Mutating a minibinder against the lipoprotein Blc

The target is the outer membrane lipoprotein Blc from Rikenellaceae.

Target sequence: MMEQDTIQNFDLKRYLGKWYEIARLDNRFERGLYAVTAEYSMRRDGKVRVVNSGRRGAPDGPVSRAEGKAKPGAPDDPRKPGFLKVSFFWIFYSPYYILEIDPDYQYVLVGGKNRKYLWILSRKPTLPQDITRRLIDKARQSGFDTSGLLFTEQSERTVY

Starting binder sequence: ELTLFEKFKAAYLKYGKTFEDFKAAVYRILKDFLEKYFPDVEIDPDELEKLSKKLYRYFKKNL

In silico complex, binder last:
């Protein structure tokens, strides 16, 4: 179970803010999107606000934006702080597995349901190749098939 | 075709003798909806409980 592979020392407050998507396993929700970012902030109800943004068809295409919410995946288990779940519609949630994060919260490896979802996120729109390779190796060790990993075009000038 | 609310009402009329049977019917209705439109998301158990309790109280009062 991927819940066992999540990081055990996770500080949500440090995780908040903007993340650039460096790479993904392609999925139907992001197909054709460029300049993809995720932004996390605290809601008044104690859940996390999630704002995913991107550009359709080209890095300078029309804005695509979705707002959702996140909460702990296993709130009664303090050993799984890196397991969250995310909803973009009503009461329907998907698992969000934080598999690896650096000590300074600058880059992160995130997995999703059934190993069909995988993200490499960074505070910057780029990530050094050696770090990227290590995150891909970590994903493979966690059972992901990374052969179809797509590298997301990013721009430092893109503002959402 | 029936709306989700109409399906929940039909579920109450058929399975509403106990909350647990009603909740199981609500789950099946939502699962069919998800498999058709959103196959990669899950029904959160706590949210299912909350929704089912709201619907059960509503139908019990109004039917």
């Amino acid at each position: 179970m991927m819940e066992q592979d999540t990081i055990q020392n996770f500080d949500l407050k440090r995780y908040l803010g903007k993340w650039y998507e460096i790479a993904r396993l392609d999925n139907r929700f992001e197909r054709g999107l460029y300049a993809v970012t995720a932004e996390y902030s605290m809601r008044r109800d104690g859940k996390v606000r999630v704002v995913n943004s991107g550009r359709r068809g080209a890095p300078d295409g029309p804005v695509s934006r979705a707002e959702g919410k996140a909460k702990p995946g296993a709130p009664d288990d303090p050993r799984k702080p890196g397991f969250l779940k995310v909803s973009f519609f009503w009461i329907f949630y998907s698992p969000y597995y934080i598999l690896e994060i650096d000590p300074d919260y600058q880059y992160v490896l995130v997995g999703g349901k059934n190993r069909k979802y995988l993200w490499i996120l960074s505070r910057k729109p780029t990530l050094p190749q050696d770090i990227t390779r290590r995150l891909i190796d970590k994903a493979r060790q966690s059972g992901f098939d990374t052969s179809g990993l797509l590298f997301t075009e990013q721009s430092e000038r893109t503002v959402y | 075709e029936l709306t989700l609310f109409e399906k929940f009402k039909a579920a109450y009329l058929k399975y509403g003798k106990t909350f647990e049977d009603f909740k199981a019917a609500v789950y099946r209705i939502l699962k069919d909806f998800l498999e058709k439109y959103f196959p990669d998301v899950e029904i959160d158990p706590d949210e299912l409980e909350k929704l089912s309790k709201k619907l059960y109280r509503y139908f019990k009062k109004n039917l």

Every structure and outcome here is computed rather than measured, with each effect reflecting how a predictive model rates the interface.

What happens when the binder's loop between helices 2 and 3 takes Asp40Val+Glu42Trp? Computed binding goes down sharply. In the starting design, our first template, Asp40 forms a salt bridge with target Lys116 and hydrogen bonds with Ser94 and Tyr117, while Glu42 pairs with target Lys113 and bonds backbone to backbone with Tyr93. The variant cannot be placed reliably on the target. Removing two acids beside lysines is a plausible cause, though their shares cannot be separated.

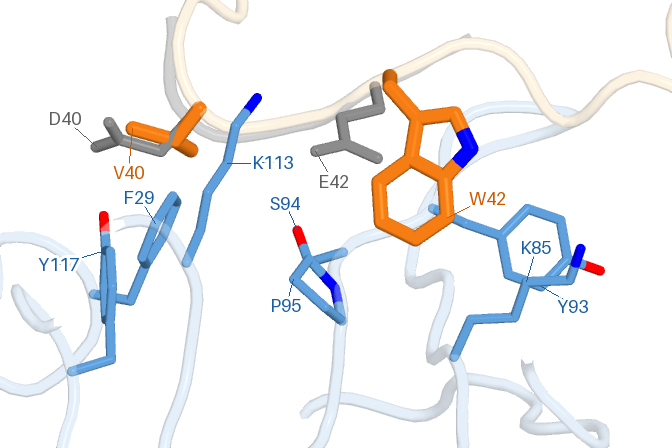
Asp40Val+Glu42Trp near target Tyr93, Ser94, Lys113 and Tyr117, with old side chains gray, new ones orange and target residues blue. Throughout, dashed lines are the polar contacts of just the one model drawn; only those that persist from model to model count as bonds in the text.

How about Glu1Ser+Glu35Lys, at the binder's N-terminus and in helix 2? Predicted binding stays about the same. Neither position keeps a contact with the target before or after, which may be why the shift in charge goes unnoticed. The template is unchanged.

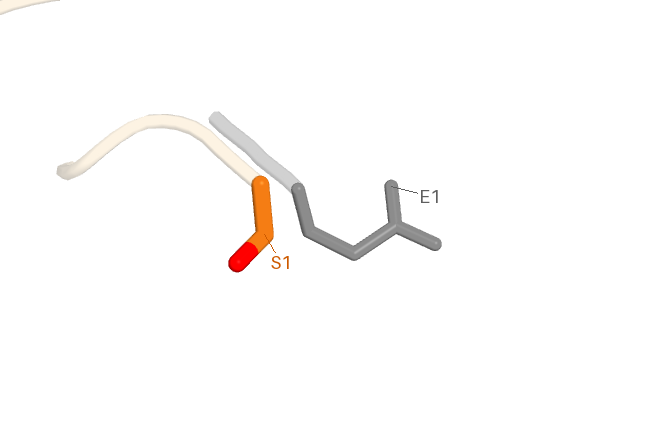
Glu1Ser, with no target residue near enough to draw.

Does Leu4Met, in helix 1, make a difference? It comes out roughly level in the prediction and is not kept. Leucine rests against target Trp90, whereas the more flexible methionine finds no lasting partner, so this particular contact appears dispensable.

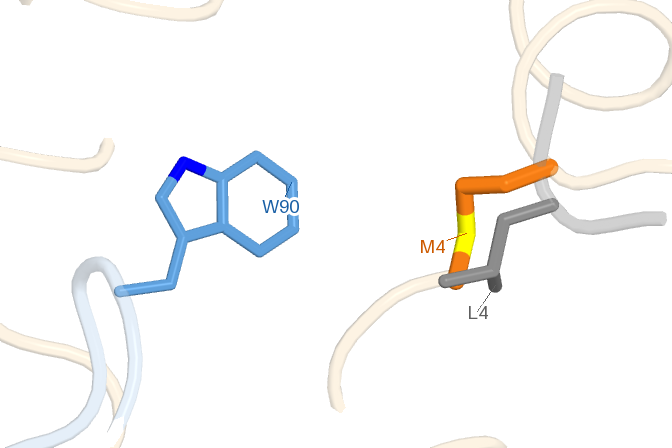
Leu4Met beside target Trp90.

What would you expect from Glu47Trp in helix 3? It is predicted to weaken binding greatly. Binder Glu47 forms a salt bridge with target Lys71 and lies against Ile91 and Tyr93. With tryptophan there, no trustworthy bound arrangement emerges. The lost charge, the added bulk or both could be responsible, and glutamate stays.

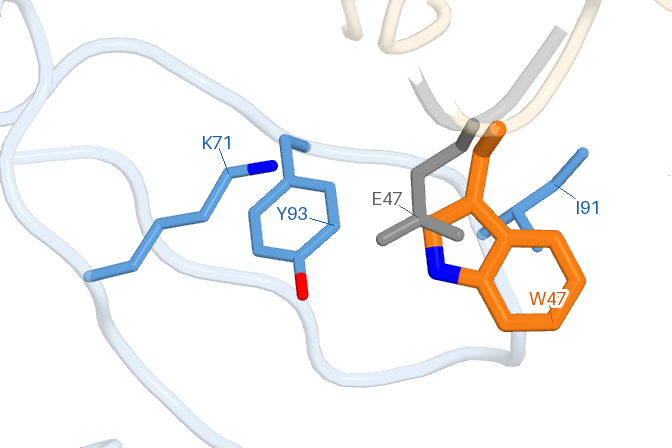
Glu47Trp with target Lys71, Ile91 and Tyr93.

And if the loop takes Asp40Arg? The variant underperforms badly in silico. The aspartate's links to target Ser94, Lys116 and Tyr117 give way to a complex too uncertain to read. This single mutation shows that position 40 matters by itself, probably because a small acid suits a spot beside a lysine and a tyrosine hydroxyl, where a long cation does not.

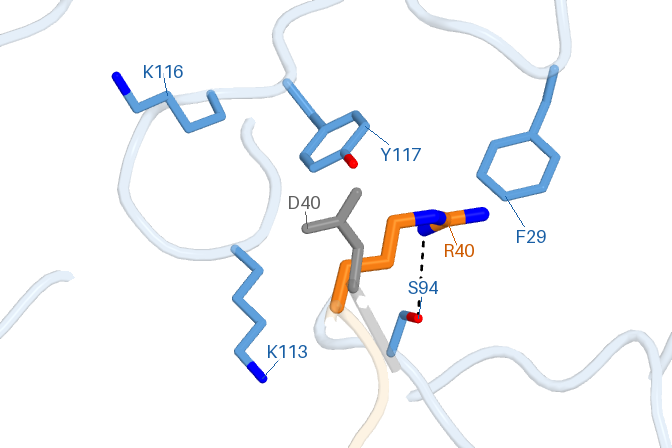
Asp40Arg among target Phe29, Ser94, Lys113, Lys116 and Tyr117.

What does the combination Leu4Phe+Asp40Arg do? It comes out far behind the template in the prediction. Phenylalanine could in principle stack on target Trp90, the leucine's partner, but the binder's placement is again unreliable. Asp40Arg alone is enough for such a loss, so we learn little about Phe4, and neither mutation is retained.

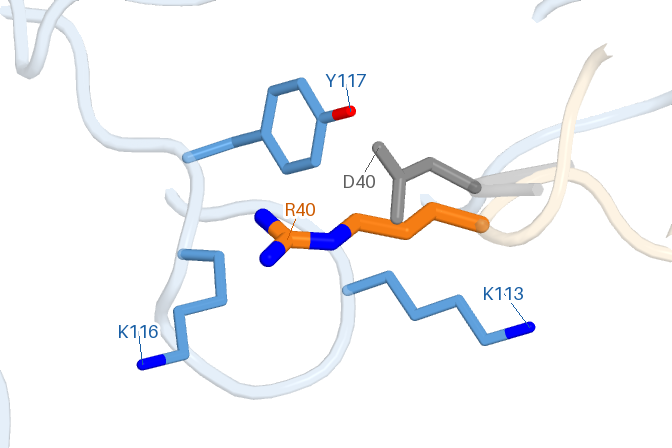
Asp40Arg near target Lys113, Lys116 and Tyr117.

How does the loop respond to Val41Thr+Ile43Val? Computed binding goes up. Both binder positions lean on target Phe92 before and after, although one becomes more polar and the other smaller. What is new is a backbone hydrogen bond between binder Asp44 and target Ile91. The pair may let the loop settle more closely along the target's backbone, but neither mutation can be credited alone. This variant becomes the template.

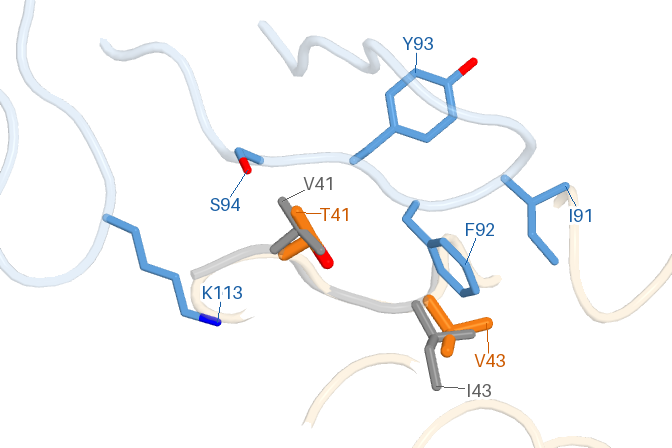
Val41Thr+Ile43Val alongside target Ile91, Phe92, Tyr93, Ser94 and Lys113.

Will Asp32Glu in helix 2 shift anything? Predicted binding holds about steady. The mutation lengthens an acid by one methylene group, and neither version engages the target consistently. The template keeps Asp32.

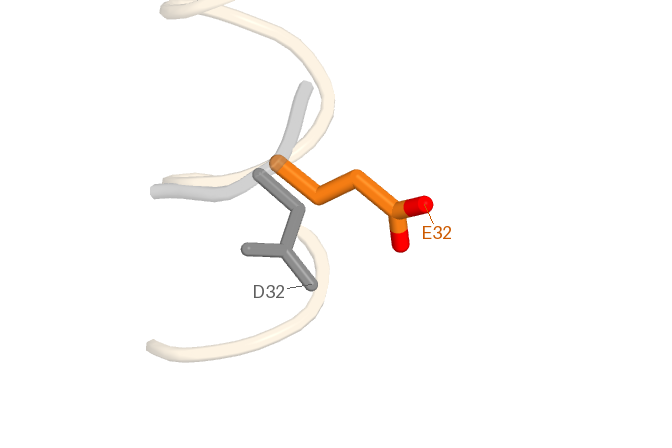
Asp32Glu, with no target residue within drawing range.

What follows from Asp44Thr+Asp46Glu, where the loop meets helix 3? The pair is predicted to impair binding severely and is dropped. Binder Asp44 has salt bridges to target Lys71 and Lys85, plus its backbone bond to Ile91. Threonine loses these, though it hydrogen bonds to Lys71 and still touches Tyr93. Binder position 46, previously unengaged, now pairs with Lys71, and binder Glu42 switches from target Lys113 to Lys85. The new pairings apparently fail to make up for a disturbed loop.

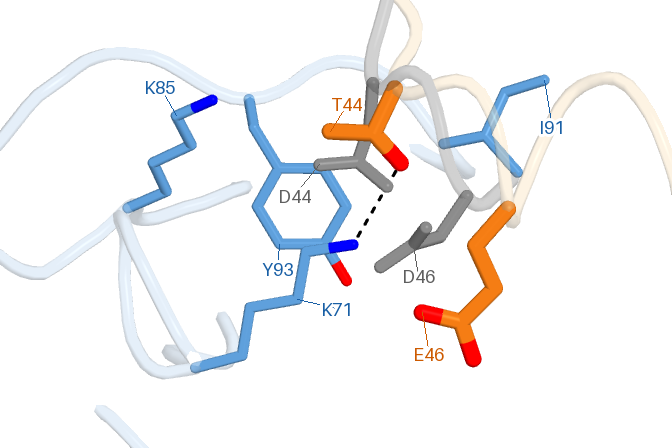
Asp44Thr+Asp46Glu with target Lys71, Lys85, Ile91 and Tyr93.

Where does Val26Leu+Tyr56Arg, in helices 2 and 3, land? It comes out ahead in the prediction and is carried forward as the template. Neither position has a stable contact with the target in either design, so the contacts do not explain the gain. An effect on the binder's own helices is conceivable, since leucine and arginine both favor helical structure, but that is conjecture.

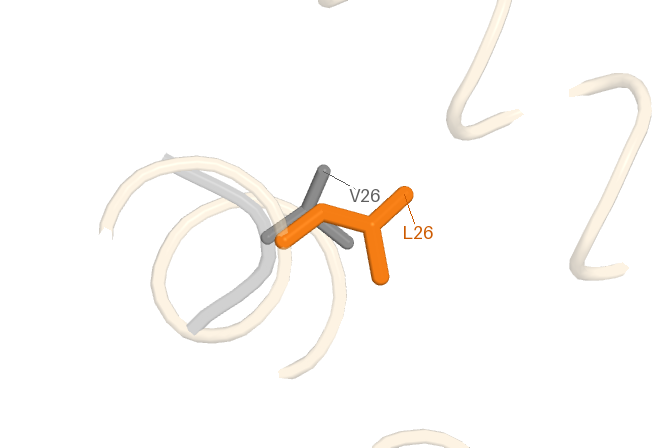
Val26Leu, with no target residue close enough to appear.

What if helix 1 carries Leu4Arg? Computed binding hardly moves. In this template Leu4 only grazes target Trp90. Arginine lies against that ring, as its long chain and flat cationic tip allow, and binder Phe33 picks up a contact with target Phe89. These additions bring no clear advantage, and leucine remains.

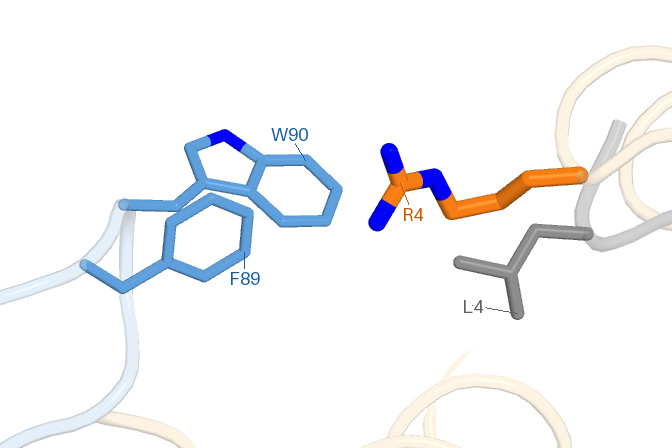
Leu4Arg near target Phe89 and Trp90.

How does Phe8Gln+Phe38Leu fare, replacing rings in helix 1 and the loop? It performs much like the template in silico and is not adopted. Gln8 gives up the phenylalanine's contact with target Trp90, while Leu38 still meets target Phe89 and Phe92. Meanwhile binder Leu4 settles against Trp90 and binder Phe33 against Phe89, suggesting that neighboring nonpolar residues can cover for one another.

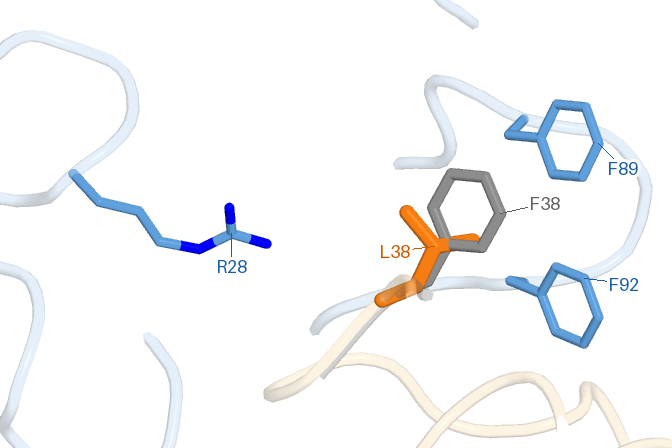
Phe38Leu with target Arg28, Phe89 and Phe92.

What comes of Leu34Ala in helix 2? It is predicted to strengthen binding. Alanine still touches target Phe92, as leucine does, and elsewhere the binder's Glu47 gains a salt bridge with the target's Lys47. One reading is that a smaller side chain leaves the Phe92 ring more room and lets the binder sit a little differently. Ala34 joins the template.

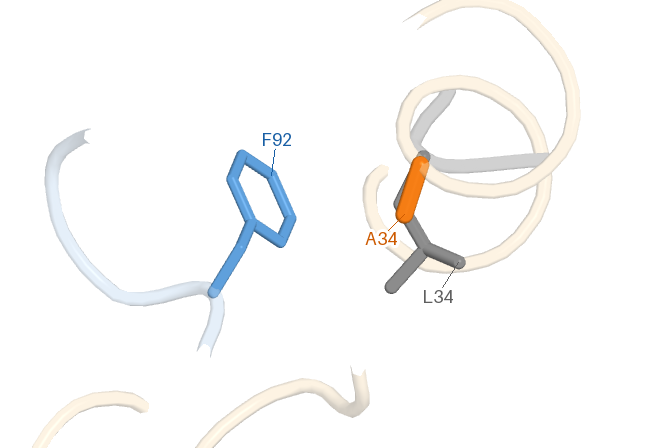
Leu34Ala next to target Phe92.

Does Glu42Val in the loop change the picture? The prediction is essentially a tie, so Glu42 stays. Valine gives up the salt bridge to target Lys113 but preserves the backbone bond to target Tyr93, which needs no particular side chain. Binder Glu47 also trades its bridge to target Lys47 for contact with Tyr93. Neither salt bridge looks essential, which cautions against using the Lys47 bridge alone to explain the previous gain.

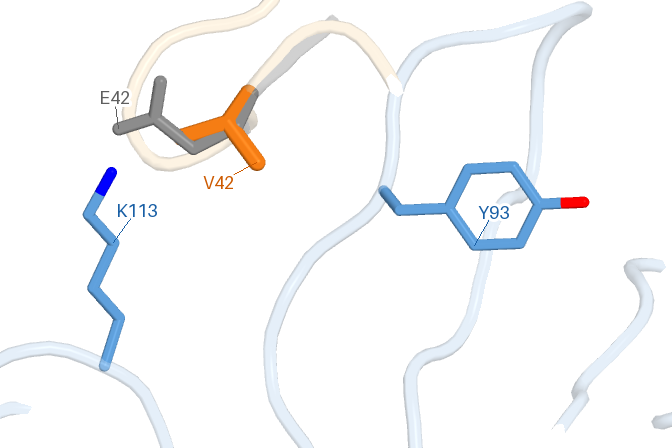
Glu42Val beside target Tyr93 and Lys113.

What about two aromatic residues in the loop, Asp40Phe+Val43Phe? Computed binding goes down steeply, and both are discarded. Phe40 lies against target Phe29 and Tyr117 and keeps the backbone bond to Ser94, but cannot reproduce the aspartate's hydrogen bond to Tyr117. Phe43 touches target Phe92 but loses Ile91, and binder Asp44 loses its backbone bond to Ile91. The result fits a preference for aspartate at 40, although bulk at 43 may also displace the loop.

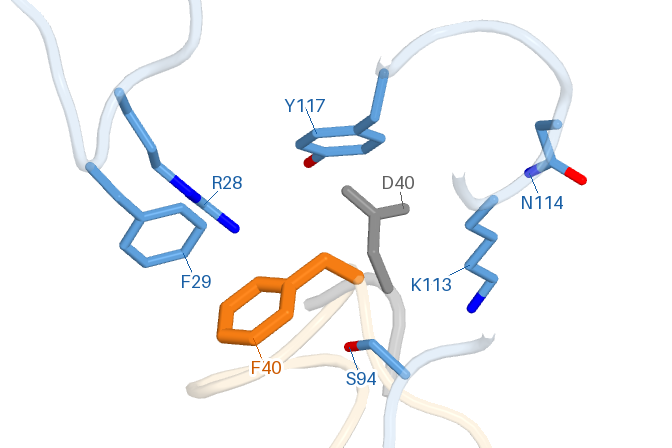
Asp40Phe among target Arg28, Phe29, Ser94, Lys113, Asn114 and Tyr117.

How do helices 2 and 3 take Leu30Met+Glu47Leu? The variant underperforms by a wide margin in silico and is set aside. Met30 keeps the leucine's contacts with target Trp90, Ile91 and Phe92. Leu47 still touches Ile91 but cannot pair with target Lys47, and binder Asp44 loses its bridge to target Lys85. Given Glu47Trp, suspicion falls on removing an acid from this lysine-rich patch, though methionine may contribute.

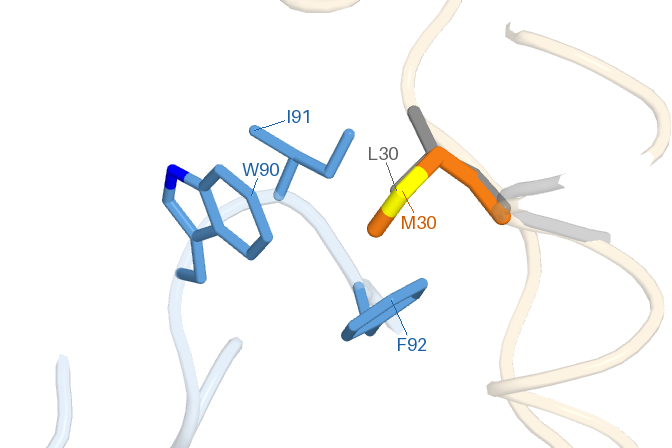
Leu30Met against target Trp90, Ile91 and Phe92.

What is your guess for Phe38Leu+Asp44Ala, both in the loop? Predicted binding is little changed, and the template stands. Leu38 maintains contact with target Phe89 and Phe92. Ala44 loses the salt bridges to target Lys71 and Lys85, yet retains the backbone bond to Ile91 and the contact with Tyr93, while binder Asp46 takes over Lys71. The backbone bond, absent in the Thr44 variant, may matter more here than the charge.

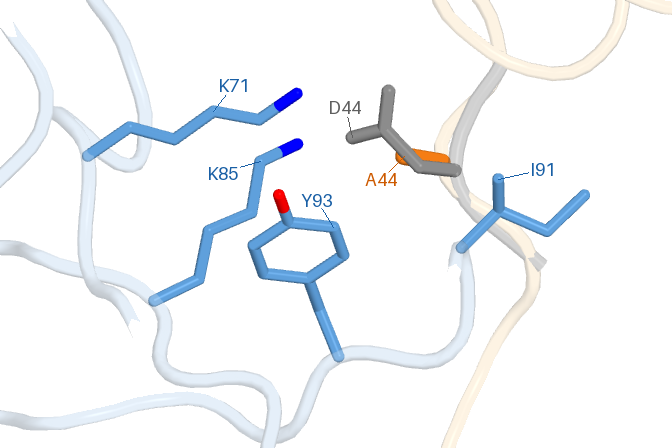
Asp44Ala with target Lys71, Lys85, Ile91 and Tyr93.

What happens when Asp44Ser+Glu47Tyr exchanges two acids for hydroxyl groups? This is predicted to weaken binding greatly, and neither is kept. Ser44 hydrogen bonds to target Lys71 and Tyr47 to target Lys47, in place of salt bridges. The backbone bond to target Ile91 survives and binder Asp46 pairs with Lys71, just as in the Ala44 variant. That comparison points toward position 47, or the loss of both charges together, as the likelier cause.

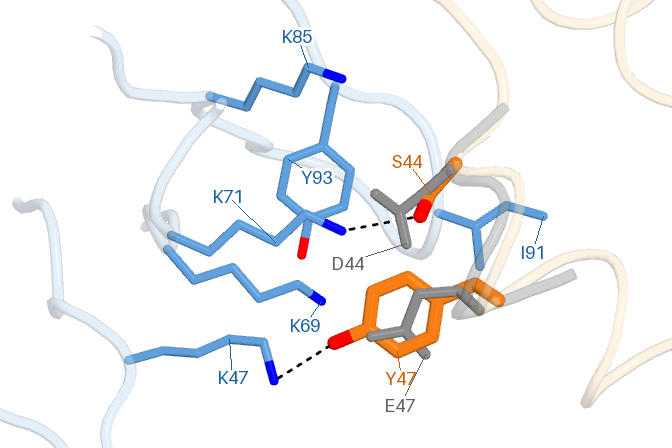
Asp44Ser+Glu47Tyr near target Lys47, Lys69, Lys71, Lys85, Ile91 and Tyr93.

How does Leu4Met behave on the present template? It again comes out about even in the prediction. This time both leucine and methionine rest on target Trp90, an exchange of similarly sized nonpolar side chains, and Leu4 is retained.

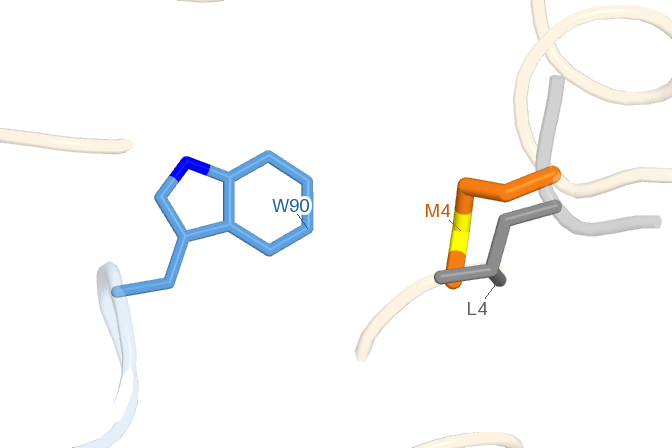
Leu4Met next to target Trp90.

The best design overall carries Val26Leu+Leu34Ala+Val41Thr+Ile43Val+Tyr56Arg. It far outperforms the starting design in silico, and its interface is predicted with confidence.

Final binder sequence: ELTLFEKFKAAYLKYGKTFEDFKAALYRILKDFAEKYFPDTEVDPDELEKLSKKLRRYFKKNL

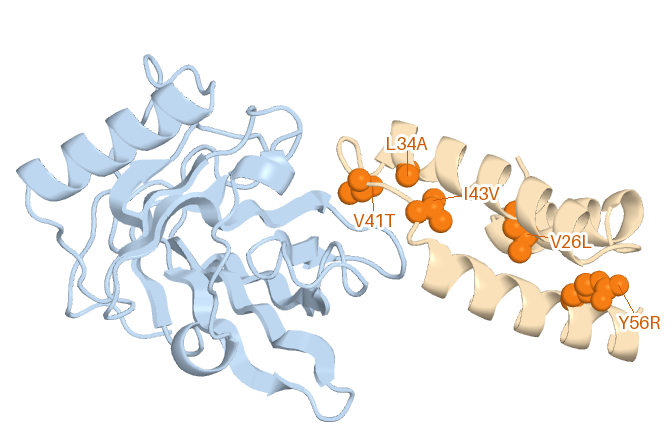
The whole final complex, with the target pale blue, the binder pale orange and side chains that differ from the start as orange spheres.

So what does this target want from a binder? The predictions favor a largely nonpolar surface around the target loop from Phe89 to Phe92. Binder Leu4, Phe8, Leu30 and Leu51 meet target Trp90, while binder Leu30, Phe33, Ala34, Phe38, Thr41 and Val43 gather around target Phe92. Alanine is preferred to leucine at 34, and threonine at 41 with valine at 43 is favored as a pair. Positions 4, 8 and 38 tolerate some substitution. Away from the interface, Leu26 and Arg56 help together for reasons the contacts leave open.

The predictions also favor a binder loop that makes backbone hydrogen bonds from positions 40, 42 and 44 to target Ser94, Tyr93 and Ile91, with aspartate at 40 facing target Tyr117 and glutamate at 47 near the target's lysines. The acids at 42 and 44 are more negotiable, since valine and alanine respectively appear in variants that hold level. What to avoid is disturbing that loop's backbone pairing or replacing Asp40 or Glu47: every variant lacking either one falls far behind in computed binding, even when the replacement makes contacts of its own.